User: My target is the phosphocarrier protein HPr from Thermoproteota, and my binder is an antibody Fv.

Target: MARKRTAVKLMNELGLSGRAASLFVETARKFKSHIIVQKDGEKADAKNLHKVLSLHAECGHTIVITAEGPDAEEAVSELVSLVKNRFGEMKKFRM

Starting design: VH: EVQLVQSGAEVKKPGESLKISCKGSGYDFDEFLYGWVRQMPGKGLEWMGIIFPNIGDARYSPSFQGQVTISADKSITTAYLQWSSLKASDTAMYYCARLDTGFGIMAYDLWGQGTLVTVSS VL: DIVMTQTPLSSPVTLGQPASISCRSSQSLLNNQGKSILSWLQQRPGQPPRLLIYEASNRYSGVPDRFSGSGAGTDFTLKISRVEAEDVGVYYCMQLLKTPYTFGGGTKVEIK

The two are predicted to dock like this:
Amino acid sequence: MARKRTAVKLMNELGLSGRAASLFVETARKFKSHIIVQKDGEKADAKNLHKVLSLHAECGHTIVITAEGPDAEEAVSELVSLVKNRFGEMKKFRM
Amino acid sequence: EVQLVQSGAEVKKPGESLKISCKGSGYDFDEFLYGWVRQMPGKGLEWMGIIFPNIGDARYSPSFQGQVTISADKSITTAYLQWSSLKASDTAMYYCARLDTGFGIMAYDLWGQGTLVTVSS
Amino acid sequence: DIVMTQTPLSSPVTLGQPASISCRSSQSLLNNQGKSILSWLQQRPGQPPRLLIYEASNRYSGVPDRFSGSGAGTDFTLKISRVEAEDVGVYYCMQLLKTPYTFGGGTKVEIK
């Protein structure tokens, strides 16, 4: 069973709240791995929206994403990419 | 053996630079965060900051922001604490410690032996 | 910042007798899993800190069972059921819920 862990800084205005949190959770649910997202001492099952929202992770905070399971590397890679692309919040400036 | 080994004691003059090290061994270095803690002579413990070696970003206590630099080199499993210009008030014992995350416990469960830094004329 | 307040500042005890150390936080240390993210550390004279208790009540591996932690939220207690000579040192509580992580001021345990 593979395990992957990395950190990423939230740079989008809303952080891990609202639509961004929903998108993060939807993306996490695509994978078979167990996924934890963490800010400091607050940990959340990345597939549980209420728990993710309870992190109160804001713009500028660093979150740690840990996955364990058969698709752990893909899961972390996709979630990190989502965070680095600011959950698509930059797309409205390209239109 | 699972351990953090710090660099040796330093005697410095005000204005000099210094970089002290904390080498982890016996475990997967990249799976943890690393914190630095100051203890001034006869005083308590003060958390200075933390780094996750994989991304190189450090977070600092407000009291230490802009005063020190925390860094890491994962290729040699080492974390660093650095001053560009030491002050006499930097005289203290400095500890590094490993913080587990994710599925692990939330605690500093492994501590280095300490590095005594003395800054005097 | 979460302020951690320890009492007493000094706890002289007779060998074989219990000791009790209090720690209070300015904010609840409960995380979103219902765990209190509070550690107890021991610093023997001339030694680095050592983890005793994590998440308020869990003994770390290798820590003698005479050490126990209790409490939740904002009020925490470390107890030593029968103090031994090797227990002399300074004990710190530390919160790890929110950065900056913060320590209590310490409690010195000594044999009288």

Where is the site?

Reply: Mostly on the target's strands, including R5, A7, I36, Q38, E42 and K43, plus loop residues D40 and G41 and helical K51 and S54. Numbering is sequential along each chain, with no antibody scheme applied. All structures and binding effects here are computed predictions, with no experimental measurements behind them.

User: So if I introduce VH G102->D, does binding go down?

Reply: Yes, it is predicted to drop. In the parent, meaning the best design so far, this CDR-H3 glycine hydrogen-bonds through its backbone to target Q38 and K43. The aspartate design has no reliable pose, so it is only an inference that a side chain fits poorly here.

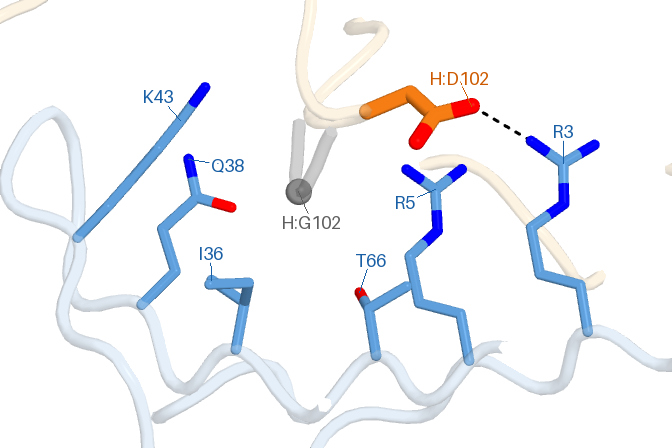
VH G102->D near target R5, Q38 and K43, with the old side chain gray, the new one orange and target residues blue. Dashes in these pictures mark polar contacts in a single prediction; the text goes by what most predictions agree on, which may be fewer bonds.

User: Up, down, or flat: binding after VH E31->R, F52->Y and G104->K with VL N31->D?

Reply: Far down, in the prediction. The parent's VH E31 backbone bonds to target R5, VH F52 rests against T6 and A7, VH G104 grazes K43, and VL N31 contacts G41 and E42. The new contacts are uncertain. Like charges placed near target R5, K43 and E42 may repel, but no mutation is isolated.

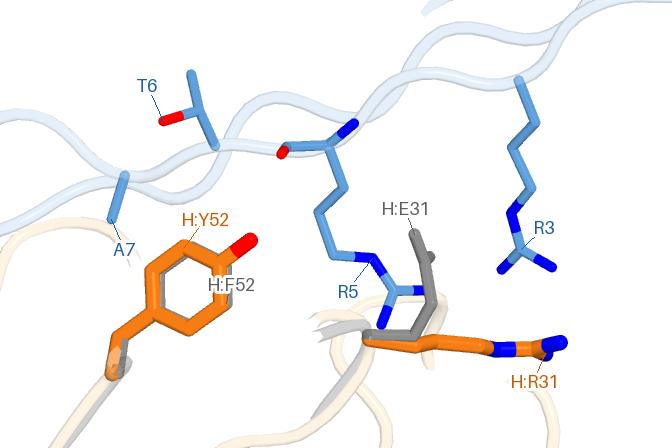
VH F52->Y and E31->R, laid onto the parent's pose, near target R5, T6 and A7.

User: In which direction does VH M106->N push binding?

Reply: Nowhere; predicted binding stays about level. Methionine lies against target D40, whereas asparagine hydrogen-bonds to Q38, and VH F103 gains contact with target R3. Trading packing for a polar bond appears roughly even, and the parent stays.

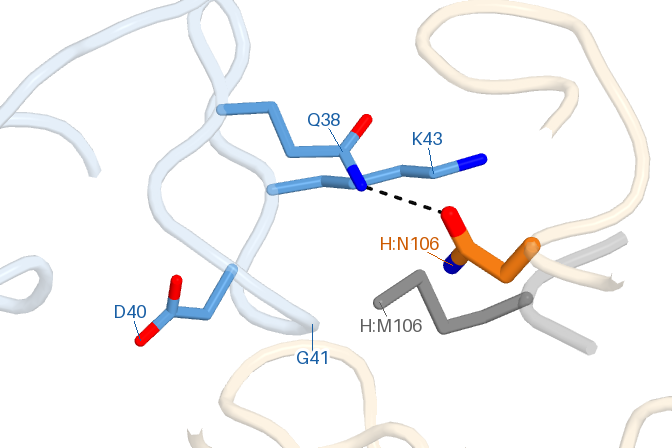
VH M106->N beside target Q38 and D40.

User: If I introduce VL N31->S and I37->L, does binding go down?

Reply: No, predicted binding rises greatly, and this becomes the parent. Serine gives up asparagine's hydrogen bond to the target G41 backbone and its packing against E42. Leucine settles against G41, which isoleucine only brushes. Elsewhere, VH D57 gains a hydrogen bond to target T62 and VH F103 reaches R3, while VH M106 loses its packing against D40 and VL L97 against G41. CDR-L1 may fit the target loop better, though neither mutation can be credited alone.

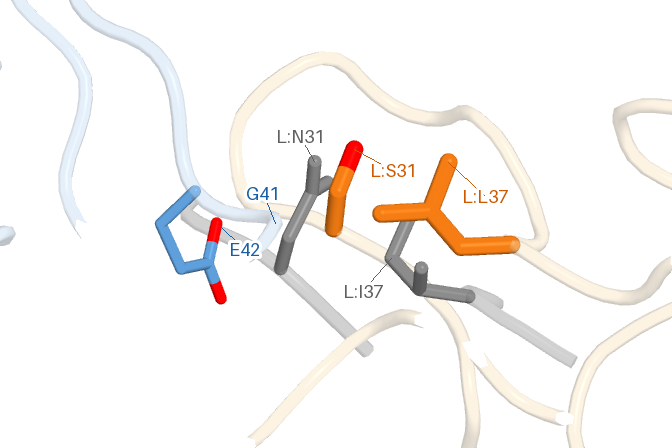
VL N31->S and I37->L beside target G41 and E42.

User: Up, down, or flat after VH D100->E and G102->L with VL L96->F and Y101->K?

Reply: Sharply down, as modelled. In the parent, VH D100 forms a salt bridge with target R5, VH G102 bonds to Q38 and K43, and both VL residues skim G41. This design cannot be placed reliably. Bulk at VH 102 is one suspect, given the aspartate result.

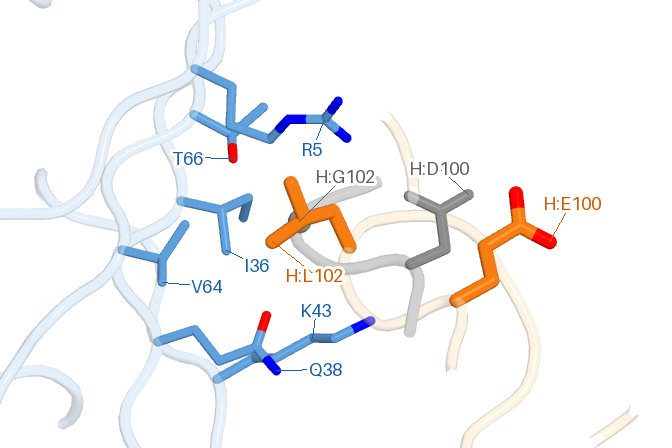
VH G102->L and D100->E near target R5, Q38 and K43.

User: In which direction does VL Y101->M push binding?

Reply: Steeply downward, by prediction. The tyrosine makes only glancing contact with target D40 and G41, and methionine yields no dependable pose. The contacts don't explain so large a loss; perhaps the ring supports neighbouring binder loops.

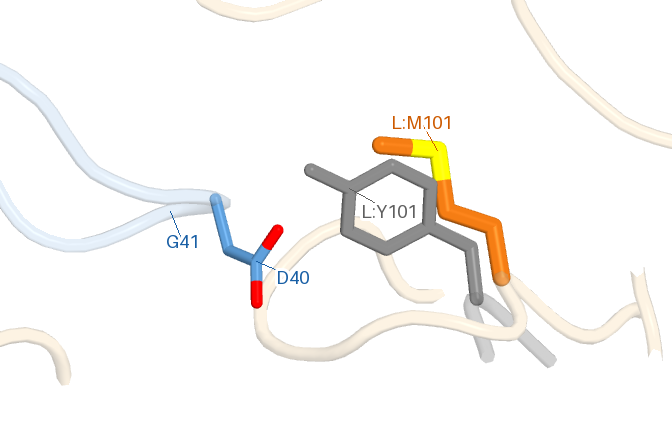
VL Y101->M beside target D40 and G41.

User: So if I introduce VH D100->S and G102->N with VL L97->R and Y101->H, does binding go down?

Reply: Yes, a large drop is predicted. Serine cannot keep VH D100's salt bridge with target R5. The parent's VL L97 shares a backbone hydrogen bond with target G41 and leans on E42. With the pose unresolved and the sensitive VH G102 and VL Y101 also changed, blame cannot be divided.

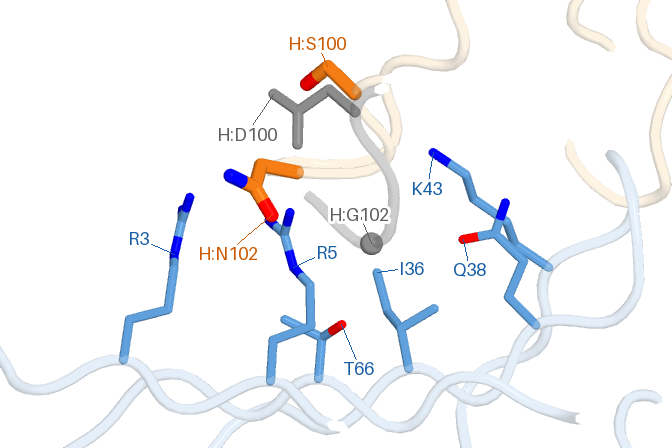
VH G102->N and D100->S, laid onto the parent's pose, near target R5, Q38 and K43.

User: Up, down, or flat: binding after VL N32->I?

Reply: Up, in the prediction, and the mutation is carried forward. Asparagine hydrogen-bonds to target S54 and the K43 backbone. Isoleucine loses those bonds and a backbone bond to K51, keeps the E42 contacts, and nestles against K51, S54 and L55. Nonpolar contact with this helical patch plausibly outweighs polar bonds that must compete with water.

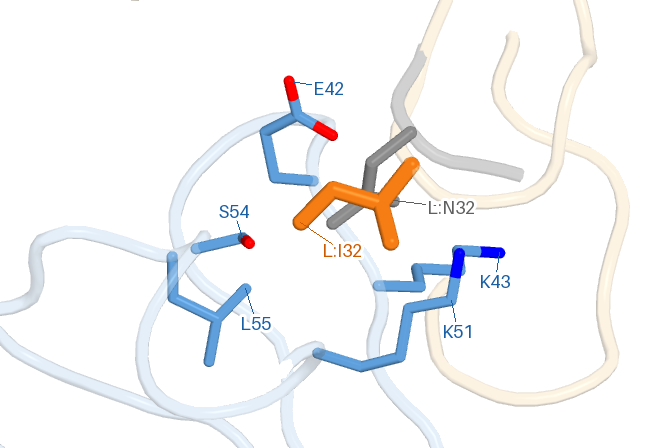
VL N32->I among target E42, K51, S54 and L55.

User: In which direction do VH F52->W and F103->G with VL I32->L and L96->F push binding?

Reply: Far downward, as computed. The parent's VH F103 covers target H34, I36, T66, A67 and E68, and glycine has nothing to replace that ring. That is a likely cause, but no trustworthy pose emerges. The other mutations could disturb VH F52 against target A7, T62 and V64, VL I32 against the helix, or VL L96 near G41.

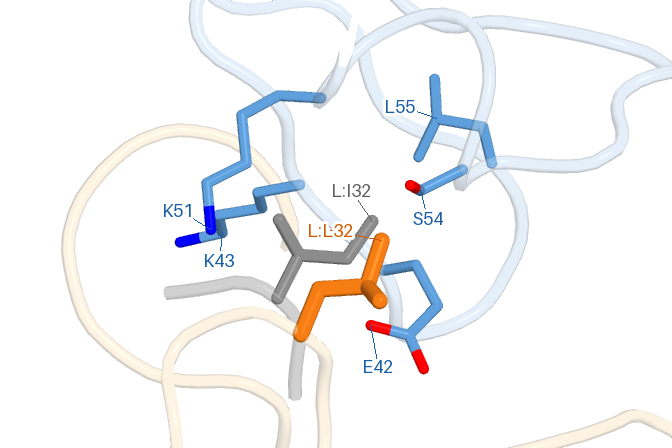
VL I32->L near target E42, K51, S54 and L55.

User: If I introduce VH G102->Q alone, does binding go down?

Reply: Yes, predicted binding plunges. No convincing pose shows whether glycine's backbone bonds to target Q38 and K43 survive. Since neutral glutamine hurts as well as aspartate, size or backbone shape seems a better explanation than charge.

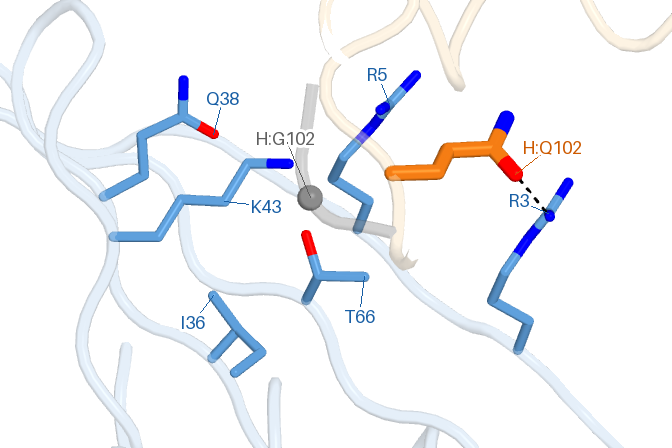
VH G102->Q near target I36, Q38 and K43.

User: Up, down, or flat after VH F103->R with VL L30->E?

Reply: Down heavily, by prediction, leaving the pose uncertain. Arginine puts a charge where phenylalanine covers the strands around target I36, and glutamate adds an acid near target E42, which VL L30 only grazes. Either could be responsible.

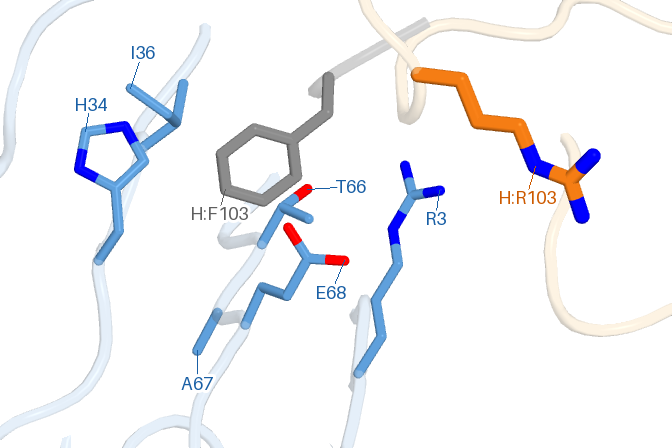
VH F103->R near target H34, I36, T66 and E68.

User: In which direction do VH F32->Y and G102->D with VL K98->R and T99->S push binding?

Reply: Downward, as modelled. VH D102 forms salt bridges with target R3 and R5 but loses the backbone bond to Q38. VL S99 keeps the backbone bond to target D40, without threonine's additional hydrogen bond and packing. VH Y32 and VL R98 remain marginal. CDR-H3 gains backbone bonds to target K43, while VH N54 lets go of A7 and VH F52 of V64. New salt bridges evidently do not guarantee a better design.

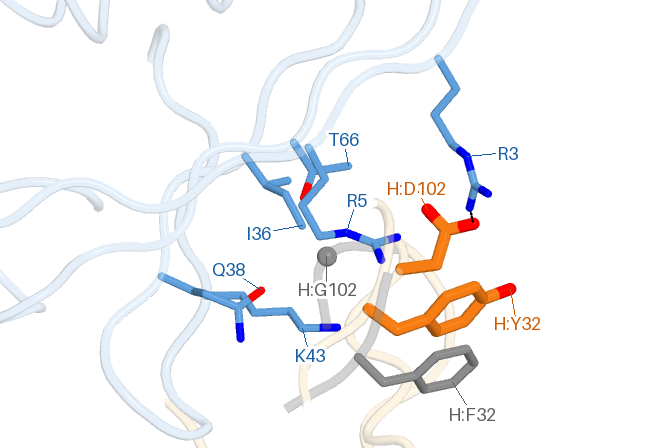
VH G102->D and F32->Y near target R3, R5, Q38 and K43.

User: So if I introduce VH G104->N with VL S31->N, T99->S and Y101->N, does binding go down?

Reply: Yes, the predicted loss is large. VH 104 loses its backbone bond to target K43, VL 99 nearly releases D40, and VL 101 loses its faint contact with that loop. VH G102 also loses its bond to target Q38. VL N31 regains its bond to target G41, but that and the gains elsewhere apparently cannot compensate.

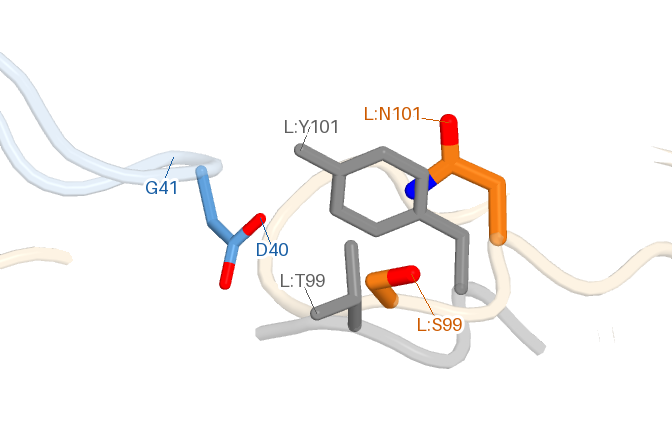
VL T99->S and Y101->N beside target D40 and G41.

User: Up, down, or flat after VH D30->P, F52->Y and N54->D with VL I32->T?

Reply: Up, by prediction, making this the parent. VH D54 keeps asparagine's contacts with target A7 and adds a salt bridge to R5. VH P30 bonds to R5 through its backbone, where aspartate has no stable contact, while VH E31 and T101 lose their R5 bonds. VH Y52 covers the same residues as phenylalanine. VL T32 trades isoleucine's packing for a hydrogen bond to target E42 and a backbone bond to K51. The salt bridge may drive the gain, but it isn't isolated.

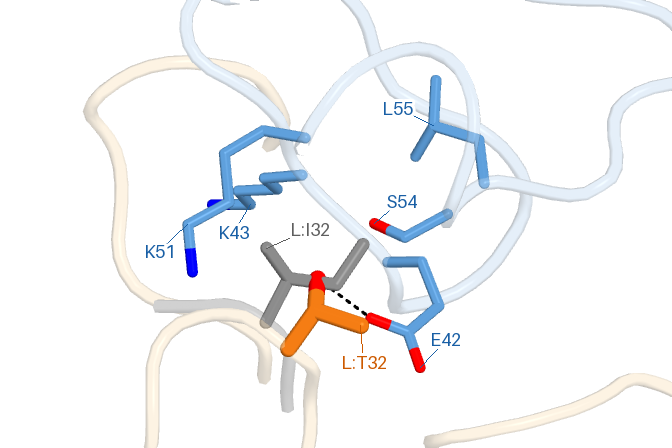
VL I32->T near target E42, K51 and S54.

User: In which direction do VH E31->D and M106->H push binding?

Reply: Downward, as computed. VH D31 gains a backbone bond to target R5, and histidine sits against G41 as methionine does. VH T101 gains a bond to target Q38, while VL T32 loses its bond to K51. These contacts don't clearly explain the decline.

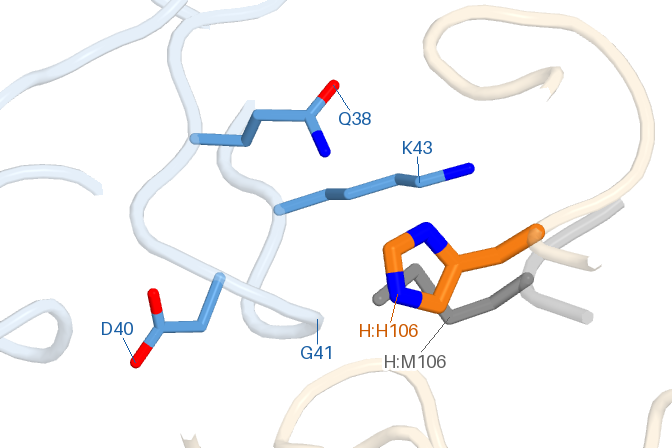
VH M106->H near target Q38, D40 and G41.

User: If I introduce VH G104->Y and M106->I with VL L96->S and L97->N, does binding go down?

Reply: Yes, predicted binding falls steeply. In the parent, VH G104 bonds to target K43, and the other residues lie around G41 and E42. No pose is credible for this design. Tyrosine may crowd CDR-H3, and polar replacements for the leucines may loosen CDR-L3.

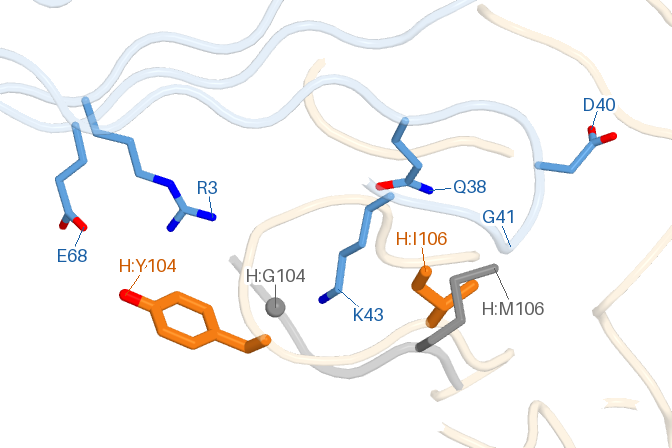
VH M106->I and G104->Y near target Q38, G41 and K43.

User: Up, down, or flat after VH G104->N with VL T99->S?

Reply: Far down, in the prediction. Asparagine loses glycine's backbone bond to target K43, and serine retains only the backbone bond to D40. VH P30 and D54 lose their links to target R5, and VH G102 its bond to Q38, although VH E31 and T101 pick up bonds there. This suggests the loops shift, through either mutation or both.

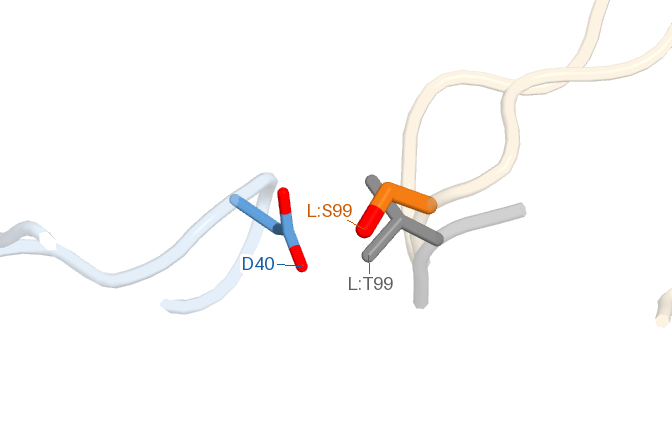
VL T99->S beside target D40.

User: Which design comes out best?

Reply: The one carrying VH D30->P, F52->Y and N54->D with VL N31->S, I37->L and N32->T, the last by way of isoleucine. It is predicted to bind far better than the start, and its modelled interface is confident.

Final design: VH: EVQLVQSGAEVKKPGESLKISCKGSGYDFPEFLYGWVRQMPGKGLEWMGIIYPDIGDARYSPSFQGQVTISADKSITTAYLQWSSLKASDTAMYYCARLDTGFGIMAYDLWGQGTLVTVSS VL: DIVMTQTPLSSPVTLGQPASISCRSSQSLLSTQGKSLLSWLQQRPGQPPRLLIYEASNRYSGVPDRFSGSGAGTDFTLKISRVEAEDVGVYYCMQLLKTPYTFGGGTKVEIK

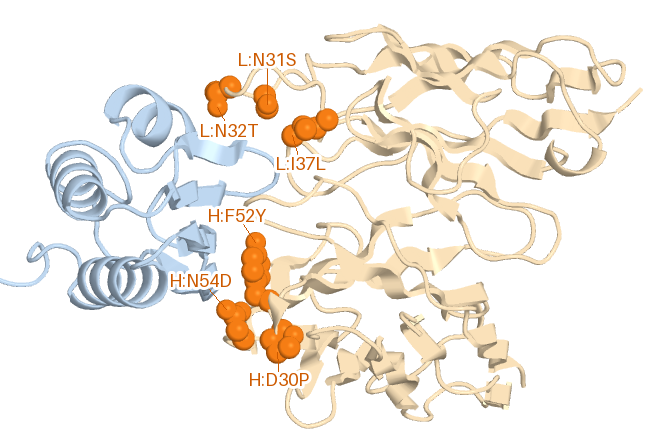
The whole final complex, with the target pale blue, the binder pale orange and side chains that differ from the start as orange spheres.

User: What does this target want from a binder?

Reply: On the strands, the predictions favor aromatic rings: VH F103 over target H34, I36 and T66, and tyrosine or phenylalanine at VH 52 over A7, T62 and V64. Acids at VH 54 and 57 complement target R5 and K9.

Around target D40 to E42, they favor small VL S31 together with L37, leucine at VL 97 and threonine at VL 99. At VL 32, the favored designs carry a beta-branched residue, either isoleucine for packing or threonine for hydrogen bonding.

The clearest things to avoid are a side chain at VH 102 and loss of tyrosine at VL 101, each predicted to hurt alone. Replacing VH D100, F103 or G104, or VL T99, also looks unfavorable, though only combinations show it. The preferred CDR-H3 keeps a glycine on each side of its phenylalanine, with its backbone bonded to target Q38 and K43.